# Substitutions in a minibinder against a DUF4062 protein

The target is a DUF4062 domain-containing protein from Pseudomonadota.

Target sequence: MTQTIFVSSTFIDLEAHRRLVRDAIARLELTFKAMEFFGALPDTPKAECLRLVRASNIFVGIIGMRYGFIDPDDGKSMTQLEYEEAQAIRLPTLMYLIDEEHHPVLPKFVDTGAGAEKLLAFKGQLKKAHVVNAFSSPEDLAAKVTQDVVRLVGAMDKAPGAQVLPQLAATATRMHRLTPPRFAFLKGKVAGACTQDVPDSVLHESLGFLLGGDNMAAAFTLSRGTPMSLDDAIDSLMRIEKILMELVKDAQAAREDDTPDDHIAQAD

Starting binder sequence: MSFEFDLDDDDDLRELVYRIIYMLENNVISLEEVRDNLDENDPEKIEKIIEYIEELRERIRSLYSILEELKREEEEEEEE

Predicted complex (target, then binder):
Amino acid sequence: MTQTIFVSSTFIDLEAHRRLVRDAIARLELTFKAMEFFGALPDTPKAECLRLVRASNIFVGIIGMRYGFIDPDDGKSMTQLEYEEAQAIRLPTLMYLIDEEHHPVLPKFVDTGAGAEKLLAFKGQLKKAHVVNAFSSPEDLAAKVTQDVVRLVGAMDKAPGAQVLPQLAATATRMHRLTPPRFAFLKGKVAGACTQDVPDSVLHESLGFLLGGDNMAAAFTLSRGTPMSLDDAIDSLMRIEKILMELVKDAQAAREDDTPDDHIAQAD
Amino acid sequence: MSFEFDLDDDDDLRELVYRIIYMLENNVISLEEVRDNLDENDPEKIEKIIEYIEELRERIRSLYSILEELKREEEEEEEE
Repeated sequence: MTQTIFVSSTFIDLEAHRRLVRDAIARLELTFKAMEFFGALPDTPKAECLRLVRASNIFVGIIGMRYGFIDPDDGKSMTQLEYEEAQAIRLPTLMYLIDEEHHPVLPKFVDTGAGAEKLLAFKGQLKKAHVVNAFSSPEDLAAKVTQDVVRLVGAMDKAPGAQVLPQLAATATRMHRLTPPRFAFLKGKVAGACTQDVPDSVLHESLGFLLGGDNMAAAFTLSRGTPMSLDDAIDSLMRIEKILMELVKDAQAAREDDTPDDHIAQAD
Repeated sequence: MSFEFDLDDDDDLRELVYRIIYMLENNVISLEEVRDNLDENDPEKIEKIIEYIEELRERIRSLYSILEELKREEEEEEEE
């Protein structure tokens, strides 16, 4: 089961923390399927960030010494709005507060004035609502997030009723981002599935939606970007699906033929 | 030669298999919603949807079998 983890933090002051937490979540894919979204990005619209929270299964909040930009309509920072959205939909929540005594911080990353007052109030609220964990470095944070996510996912599996996460349909685009090499490979395999020439940009976007599980968005993308009818686009995607199935089955069959037992398949 | 994407690589194969499972599981969910909302209009169409759902579920099962084989290979490497 895929676990989608939303990571909420201020950006400029916690860049290293975000990077190491991203790496930590990526390593969890060796144990279970995990995905992550990162919030509070510069110039990201409020509605988009909140939509990503609603599309997630687990909320991870990371609080340093900055409250962040205060939204004039709500009077709250983006990280506080993201947290409040997660609580409104009852996401499992892991909160991490900077250890103000042991974590070095550049003075420019310490808010003063009204921001500091709001941050103090927000931290006080969090300490009352959660068993918060402190972190003293980016590495300490990443280790704690790793351990806590593994424990949380394990607890969710043992209590099936606790897996009743809010059933929110993701309103953000369900699009898998294909790297250029992966796109080039897949394009070479699926070229014959469409009866008409498909521009690379259209195919790339359509495959992204298809592999992201949004079959209708994939079909609309093909139909809008080519002379295909919607029905022809759907038929083309069904042929692509078959080709993808054959690719993985053939790859696995090649492994089995080379290794009747596993000792013969030992390659350097 | 650089290795950018290669189905001989276990991680690349596992990722593609996960992507296809995700694609098919979401397709099943969408088809189940269509089935439940259109059952009054055309019983022959509903029957075709049920058959396709079962076909997709069989494909999903075969993909999980591939994942189990990859896990078995990993366990055998750990014995060394």

All structures and changes in binding described here are computed predictions, not measurements.

## D12Y

True or false: D12Y would boost the binder's predicted affinity. False; it drops sharply. In the binder's first helix, D12 forms a salt bridge with target R182. Tyrosine removes the negative charge, a likely cause of the loss, though the variant cannot be placed reliably on the target.

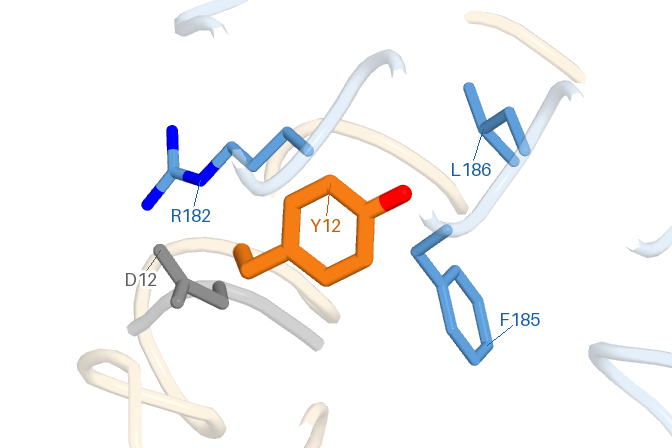
D12Y beside target R182, F185 and L186, with the old side chain gray, the new one orange and target residues blue. These views use one predicted model apiece and draw its polar contacts as dashes; only those that persist from model to model count as bonds in the text.

## L7E/Y18Q/E76R

How does predicted affinity change with L7E/Y18Q/E76R? It falls steeply. Binder loop residue L7 rests against target F185, L247 and A251, while binder Y18 and E76 make no lasting contact. A charge in that hydrophobic patch is the natural suspect, but the substitutions are not separated and the new pose is uncertain.

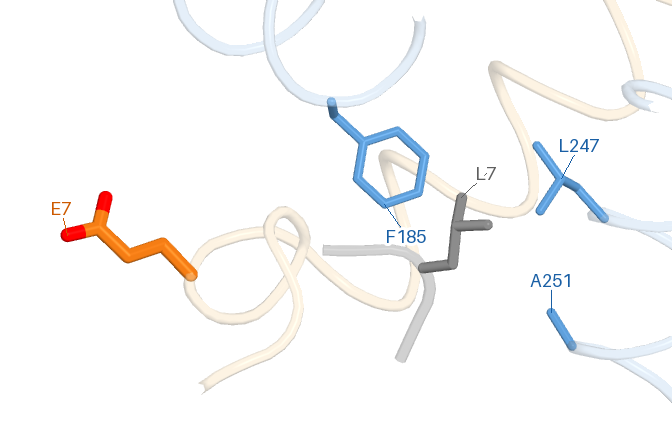
L7E overlaid on the earlier pose, near target F185, L247 and A251.

## L13W/I20L

Does L13W/I20L improve predicted binding? No, it makes it worse. On the first helix, L13 touches target V248, A251 and R255, and I20 touches target L244 and V248. Both replacements are hydrophobic, so size or shape may be at fault, although no dependable pose shows how.

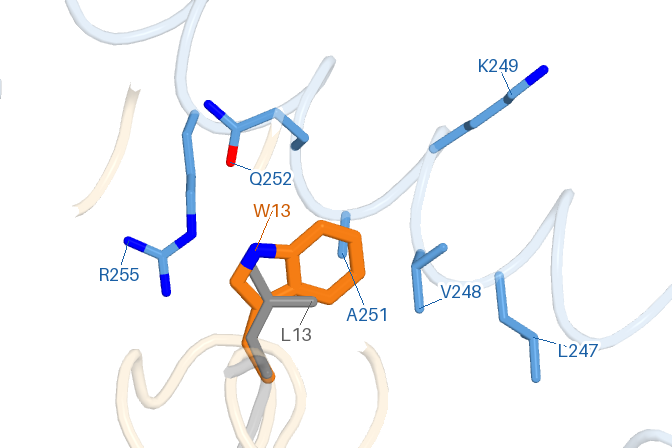
L13W overlaid on the earlier pose, near target V248, A251 and R255.

## E4Y/L63Y/E69K

Does E4Y/L63Y/E69K reduce predicted binding? Yes, it does. Binder loop residue E4 lies against target P181; on the second helix, L63 meets target M245 and E69 grazes target Q252. Tyrosine might crowd position 63, but the new contacts are unresolved and any of the substitutions could contribute.

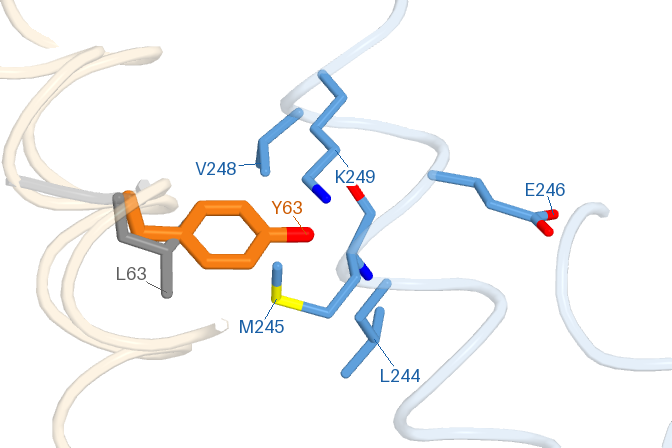
L63Y overlaid on the earlier pose, near target M245, V248 and K249.

## V17A/N27Q/L63Y

True or false: V17A/N27Q/L63Y would raise computed affinity. False; it goes down. Alanine shortens a side chain that reaches target V248, glutamine lengthens one that hydrogen-bonds to target N215, and L63Y again adds bulk by target M245. Each could disturb the fit, and the pose is too uncertain to tell.

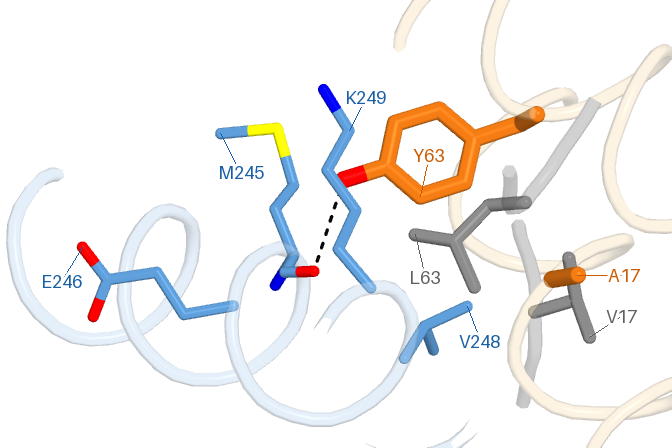
L63Y and V17A near target M245, V248 and K249.

## I20Y/L63Y/E73W

What happens to predicted affinity with I20Y/L63Y/E73W? It falls a long way. Large rings replace the binder side chains that meet target L244, M245 and V248, and E73W removes the charge paired with target R255. No reliable pose emerges, but crowding is plausible. L63Y has now appeared in three weaker variants, though never alone.

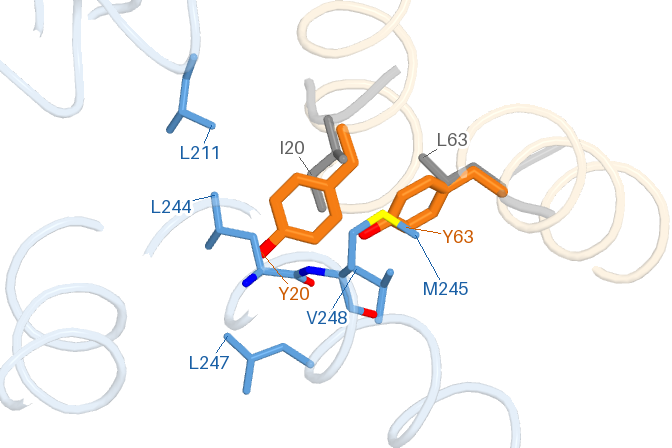
I20Y and L63Y overlaid on the earlier pose, near target L244, M245 and V248.

## L13Y/E73D/E76N

Does L13Y/E73D/E76N improve modelled binding? No, it is roughly neutral, and the starting design remains the best so far. Binder Y13 keeps leucine's contacts and adds hydrogen bonds to target Q252 and the V248 backbone. The shorter binder D73 loses the salt bridge to target R255, and position 76 stays out of contact. As the pose shifts, target V248 gains binder L63 but loses binder I20 and I66. These gains and losses may cancel.

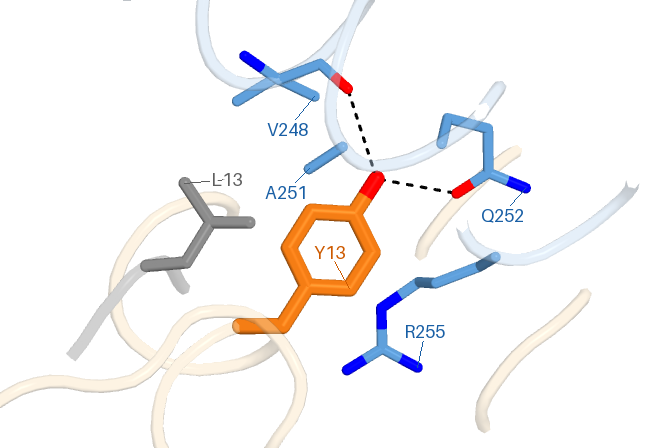
L13Y beside target V248, A251, Q252 and R255.

## R59Q

Does R59Q reduce predicted binding? No, it increases it, and this variant becomes the best design so far. On the second helix, R59 forms a salt bridge with target E241 and leans on target M245. Glutamine keeps the latter contact and hydrogen-bonds to target K249, as does binder S62 in the shifted pose. Binder R19 gains target L211, and binder L24 moves from target E241 to M245, while some packing by binder N27 and L63 is lost. A neutral amide may suit the nearby lysine better than a positive charge does.

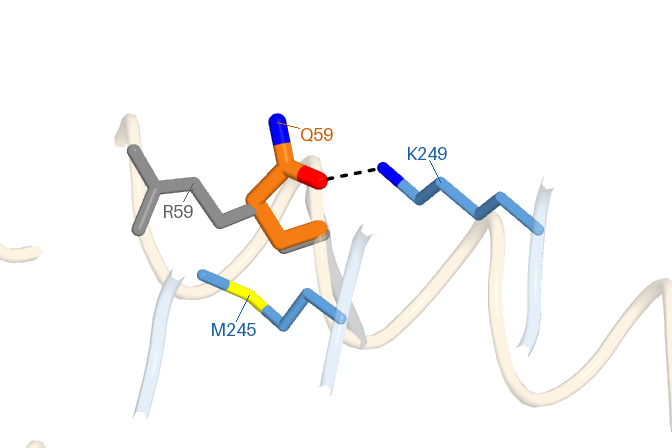
R59Q beside target M245 and K249, with the old binder overlaid on the new pose.

## V34Y

True or false: adding V34Y would boost predicted affinity. False; it goes down. Neither valine nor tyrosine at this first-helix position touches the target consistently. The pose shifts and binder S62 loses its hydrogen bond to target K249, so the cost may be indirect.

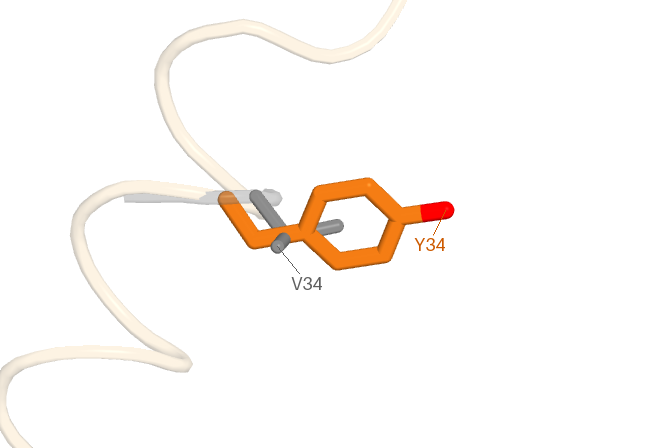
V34Y, with no target residue close enough to draw.

## L16I/E25F

How does computed affinity respond to L16I/E25F? It falls sharply. On the first helix, L16 contacts target V248, whereas I16 meets target R182, F185 and L186 in a different pose. Binder position 25 has no steady contact either way. Isoleucine branches closer to the backbone and may upset the original fit, but E25F could also contribute.

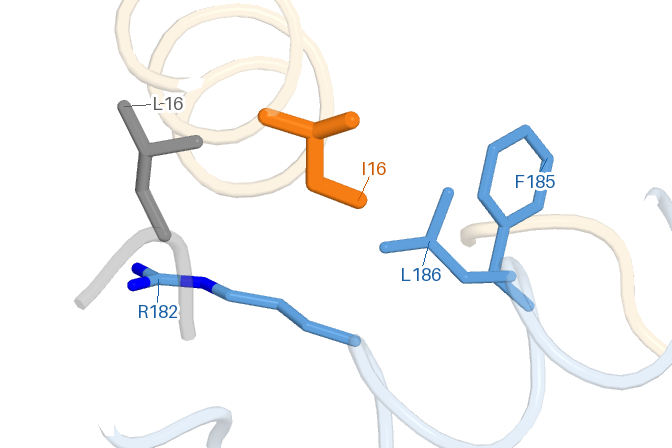
L16I near target R182, F185 and L186, with the old binder overlaid on the new pose.

## D8E/M23L/E33Q

Does D8E/M23L/E33Q improve predicted binding? No, it makes it much worse. Binder position 8 keeps its backbone hydrogen bond to target R255, L23 still meets target L210 and E241, and Q33 newly brushes target L168. In the shifted pose, target M245 swaps binder L24 for I20, and binder Y22 and S62 lose target G213 and K249, respectively. These modest changes do not readily explain so large a loss.

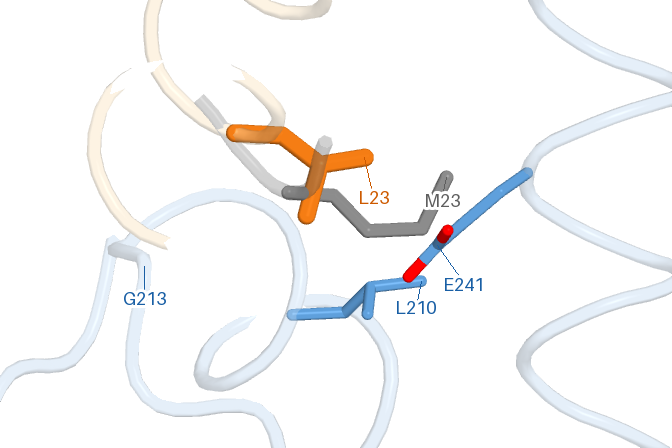
M23L beside target L210, G213 and E241.

## L7T/Y22F/L24R

Does L7T/Y22F/L24R reduce modelled binding? Yes, greatly. Threonine offers less hydrophobic surface to target F185, L247 and A251, phenylalanine drops the hydroxyl from a ring lying on target G212 and G213, and arginine puts a charge where leucine meets target M245. Losing the leucines probably matters, but the new arrangement is uncertain.

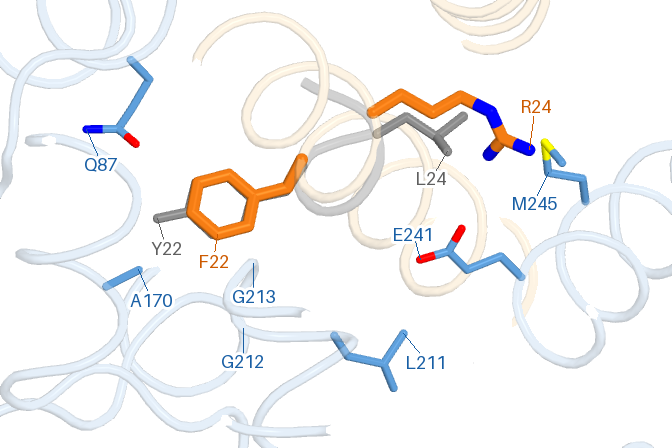
Y22F and L24R overlaid on the earlier pose, near target G212, G213, E241 and M245.

## E4Q

True or false: E4Q would increase predicted affinity. False; it stays level, and the substitution is not kept. Glutamine rests on target P181 as glutamate does, suggesting that this contact needs no charge. A shift also brings binder E69 near the similarly charged target E256.

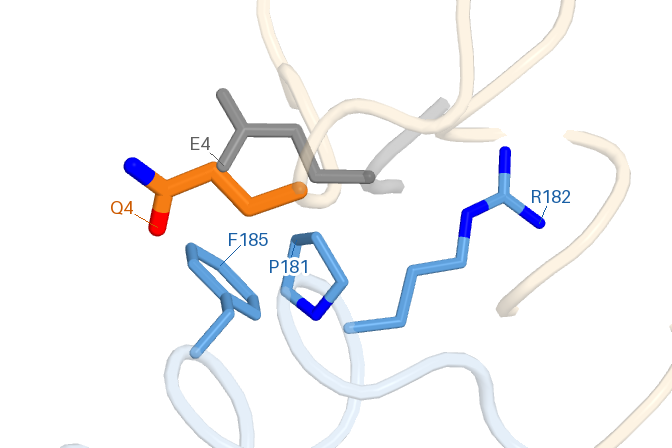
E4Q beside target P181, R182 and F185.

## E4G/V34Y/K45R

What change in predicted affinity follows E4G/V34Y/K45R? It rises, and all three join R59Q in the best design so far. Binder G4 only skims target P181, R182 and F185, but two previously unengaged positions now reach the target. Y34 lies against target M216 and I234 and hydrogen-bonds to D231. On the second helix, R45 forms salt bridges with target D231 and D235 and a hydrogen bond to the D231 backbone. Binder M23 also gains target L211 and L244.

V34Y alone was unfavorable, so context matters. Arginine may anchor a pose that brings the tyrosine within reach, or glycine may loosen the loop, but no single substitution can take the credit.

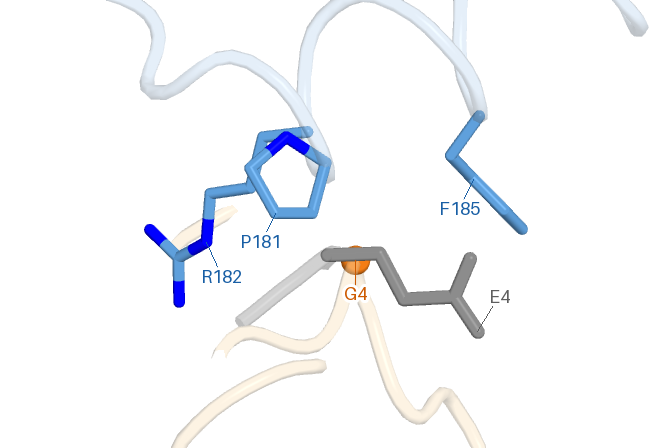
E4G beside target P181, R182 and F185.

## R19D

Does R19D improve computed binding? No, it weakens it. On the first helix, R19 lies along target H176 and L211 and hydrogen-bonds to the L211 backbone. The short, acidic aspartate meets target T171 and M175 instead. The pose shifts, separating binder L7 from target F185 and L247, and binder D12 from target R182. Arginine's reach thus seems to support contacts beyond its own.

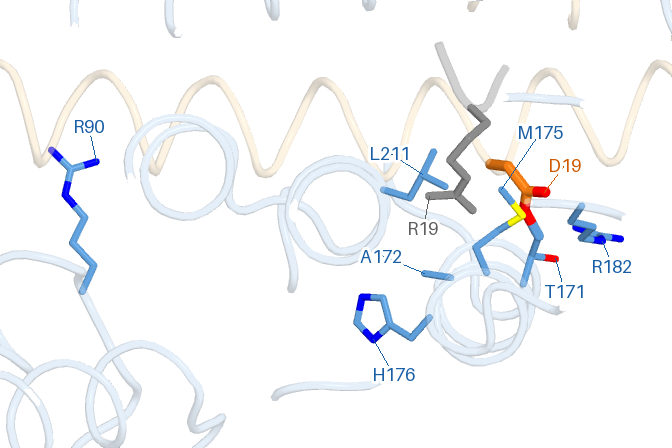
R19D near target T171, M175, H176 and L211.

## F5W/N27Q

Does F5W/N27Q reduce predicted binding? Yes, severely. Binder loop residue F5 sits against target R182, F185 and L186, and tryptophan loses the last of these. Binder Q27 retains asparagine's contacts with target N215 and E241, yet binder R19, L24 and S30 lose contacts with target L211, M245 and N215, respectively. Either larger side chain could be nudging the binder out of place.

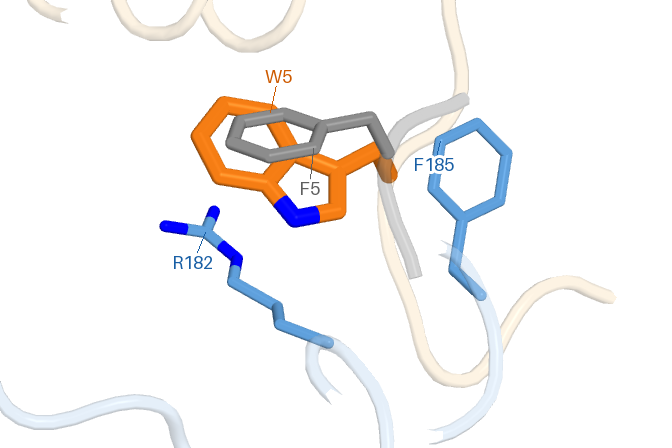
F5W beside target R182 and F185, with the old binder overlaid on the new pose.

## M1S/E73R

True or false: M1S/E73R would boost predicted affinity. True, it goes up, and both substitutions are kept. Binder position 1 has no stable contact before or after. On the second helix, E73R trades a salt bridge with target R255 for a like charge beside it. That would ordinarily be unfavorable, so the contacts do not explain the gain.

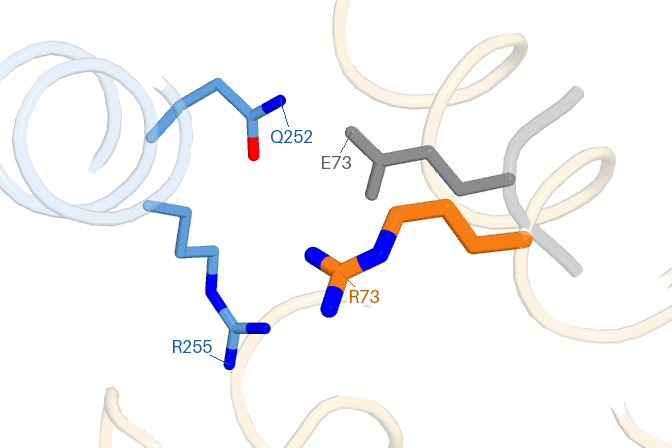
E73R near target Q252 and R255.

## M1S/E4G/V34Y/K45R/R59Q/E73R together

The best design overall carries these six substitutions and is predicted to bind far better than the starting design.

Final binder sequence: SSFGFDLDDDDDLRELVYRIIYMLENNVISLEEYRDNLDENDPERIEKIIEYIEELREQIRSLYSILEELKRREEEEEEE

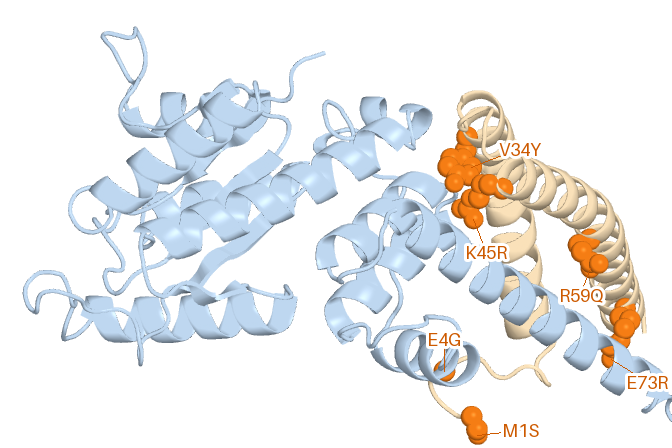
The final complex, with the target pale blue, the binder pale orange and side chains that differ from the start as orange spheres.

The predictions favor a closely fitted hydrophobic center. Binder F5 and L7 cover the patch around target F185, while binder L13, L16, V17, I20, M23 and L24 follow the target helix bearing L244, M245 and V248. Variants that put charge at 7 or 24, add bulk at 5, 20 or 63, or reshape 16 or 23 fare worse, although each carries other substitutions too. Tyrosine appears tolerable at 13.

Around that center, the predictions favor aspartate at 12 for target R182, arginine at 19 for target H176 and L211, and neutral glutamine at 59 for target K249. Binder D8 and D10 hold target R255, and binder Y34 and R45, introduced alongside G4, extend the interface to the acidic patch at target D231 and D235. The modelled results argue against replacing the acid at 12 with tyrosine, reversing the charge at 19, or introducing Y34 on its own.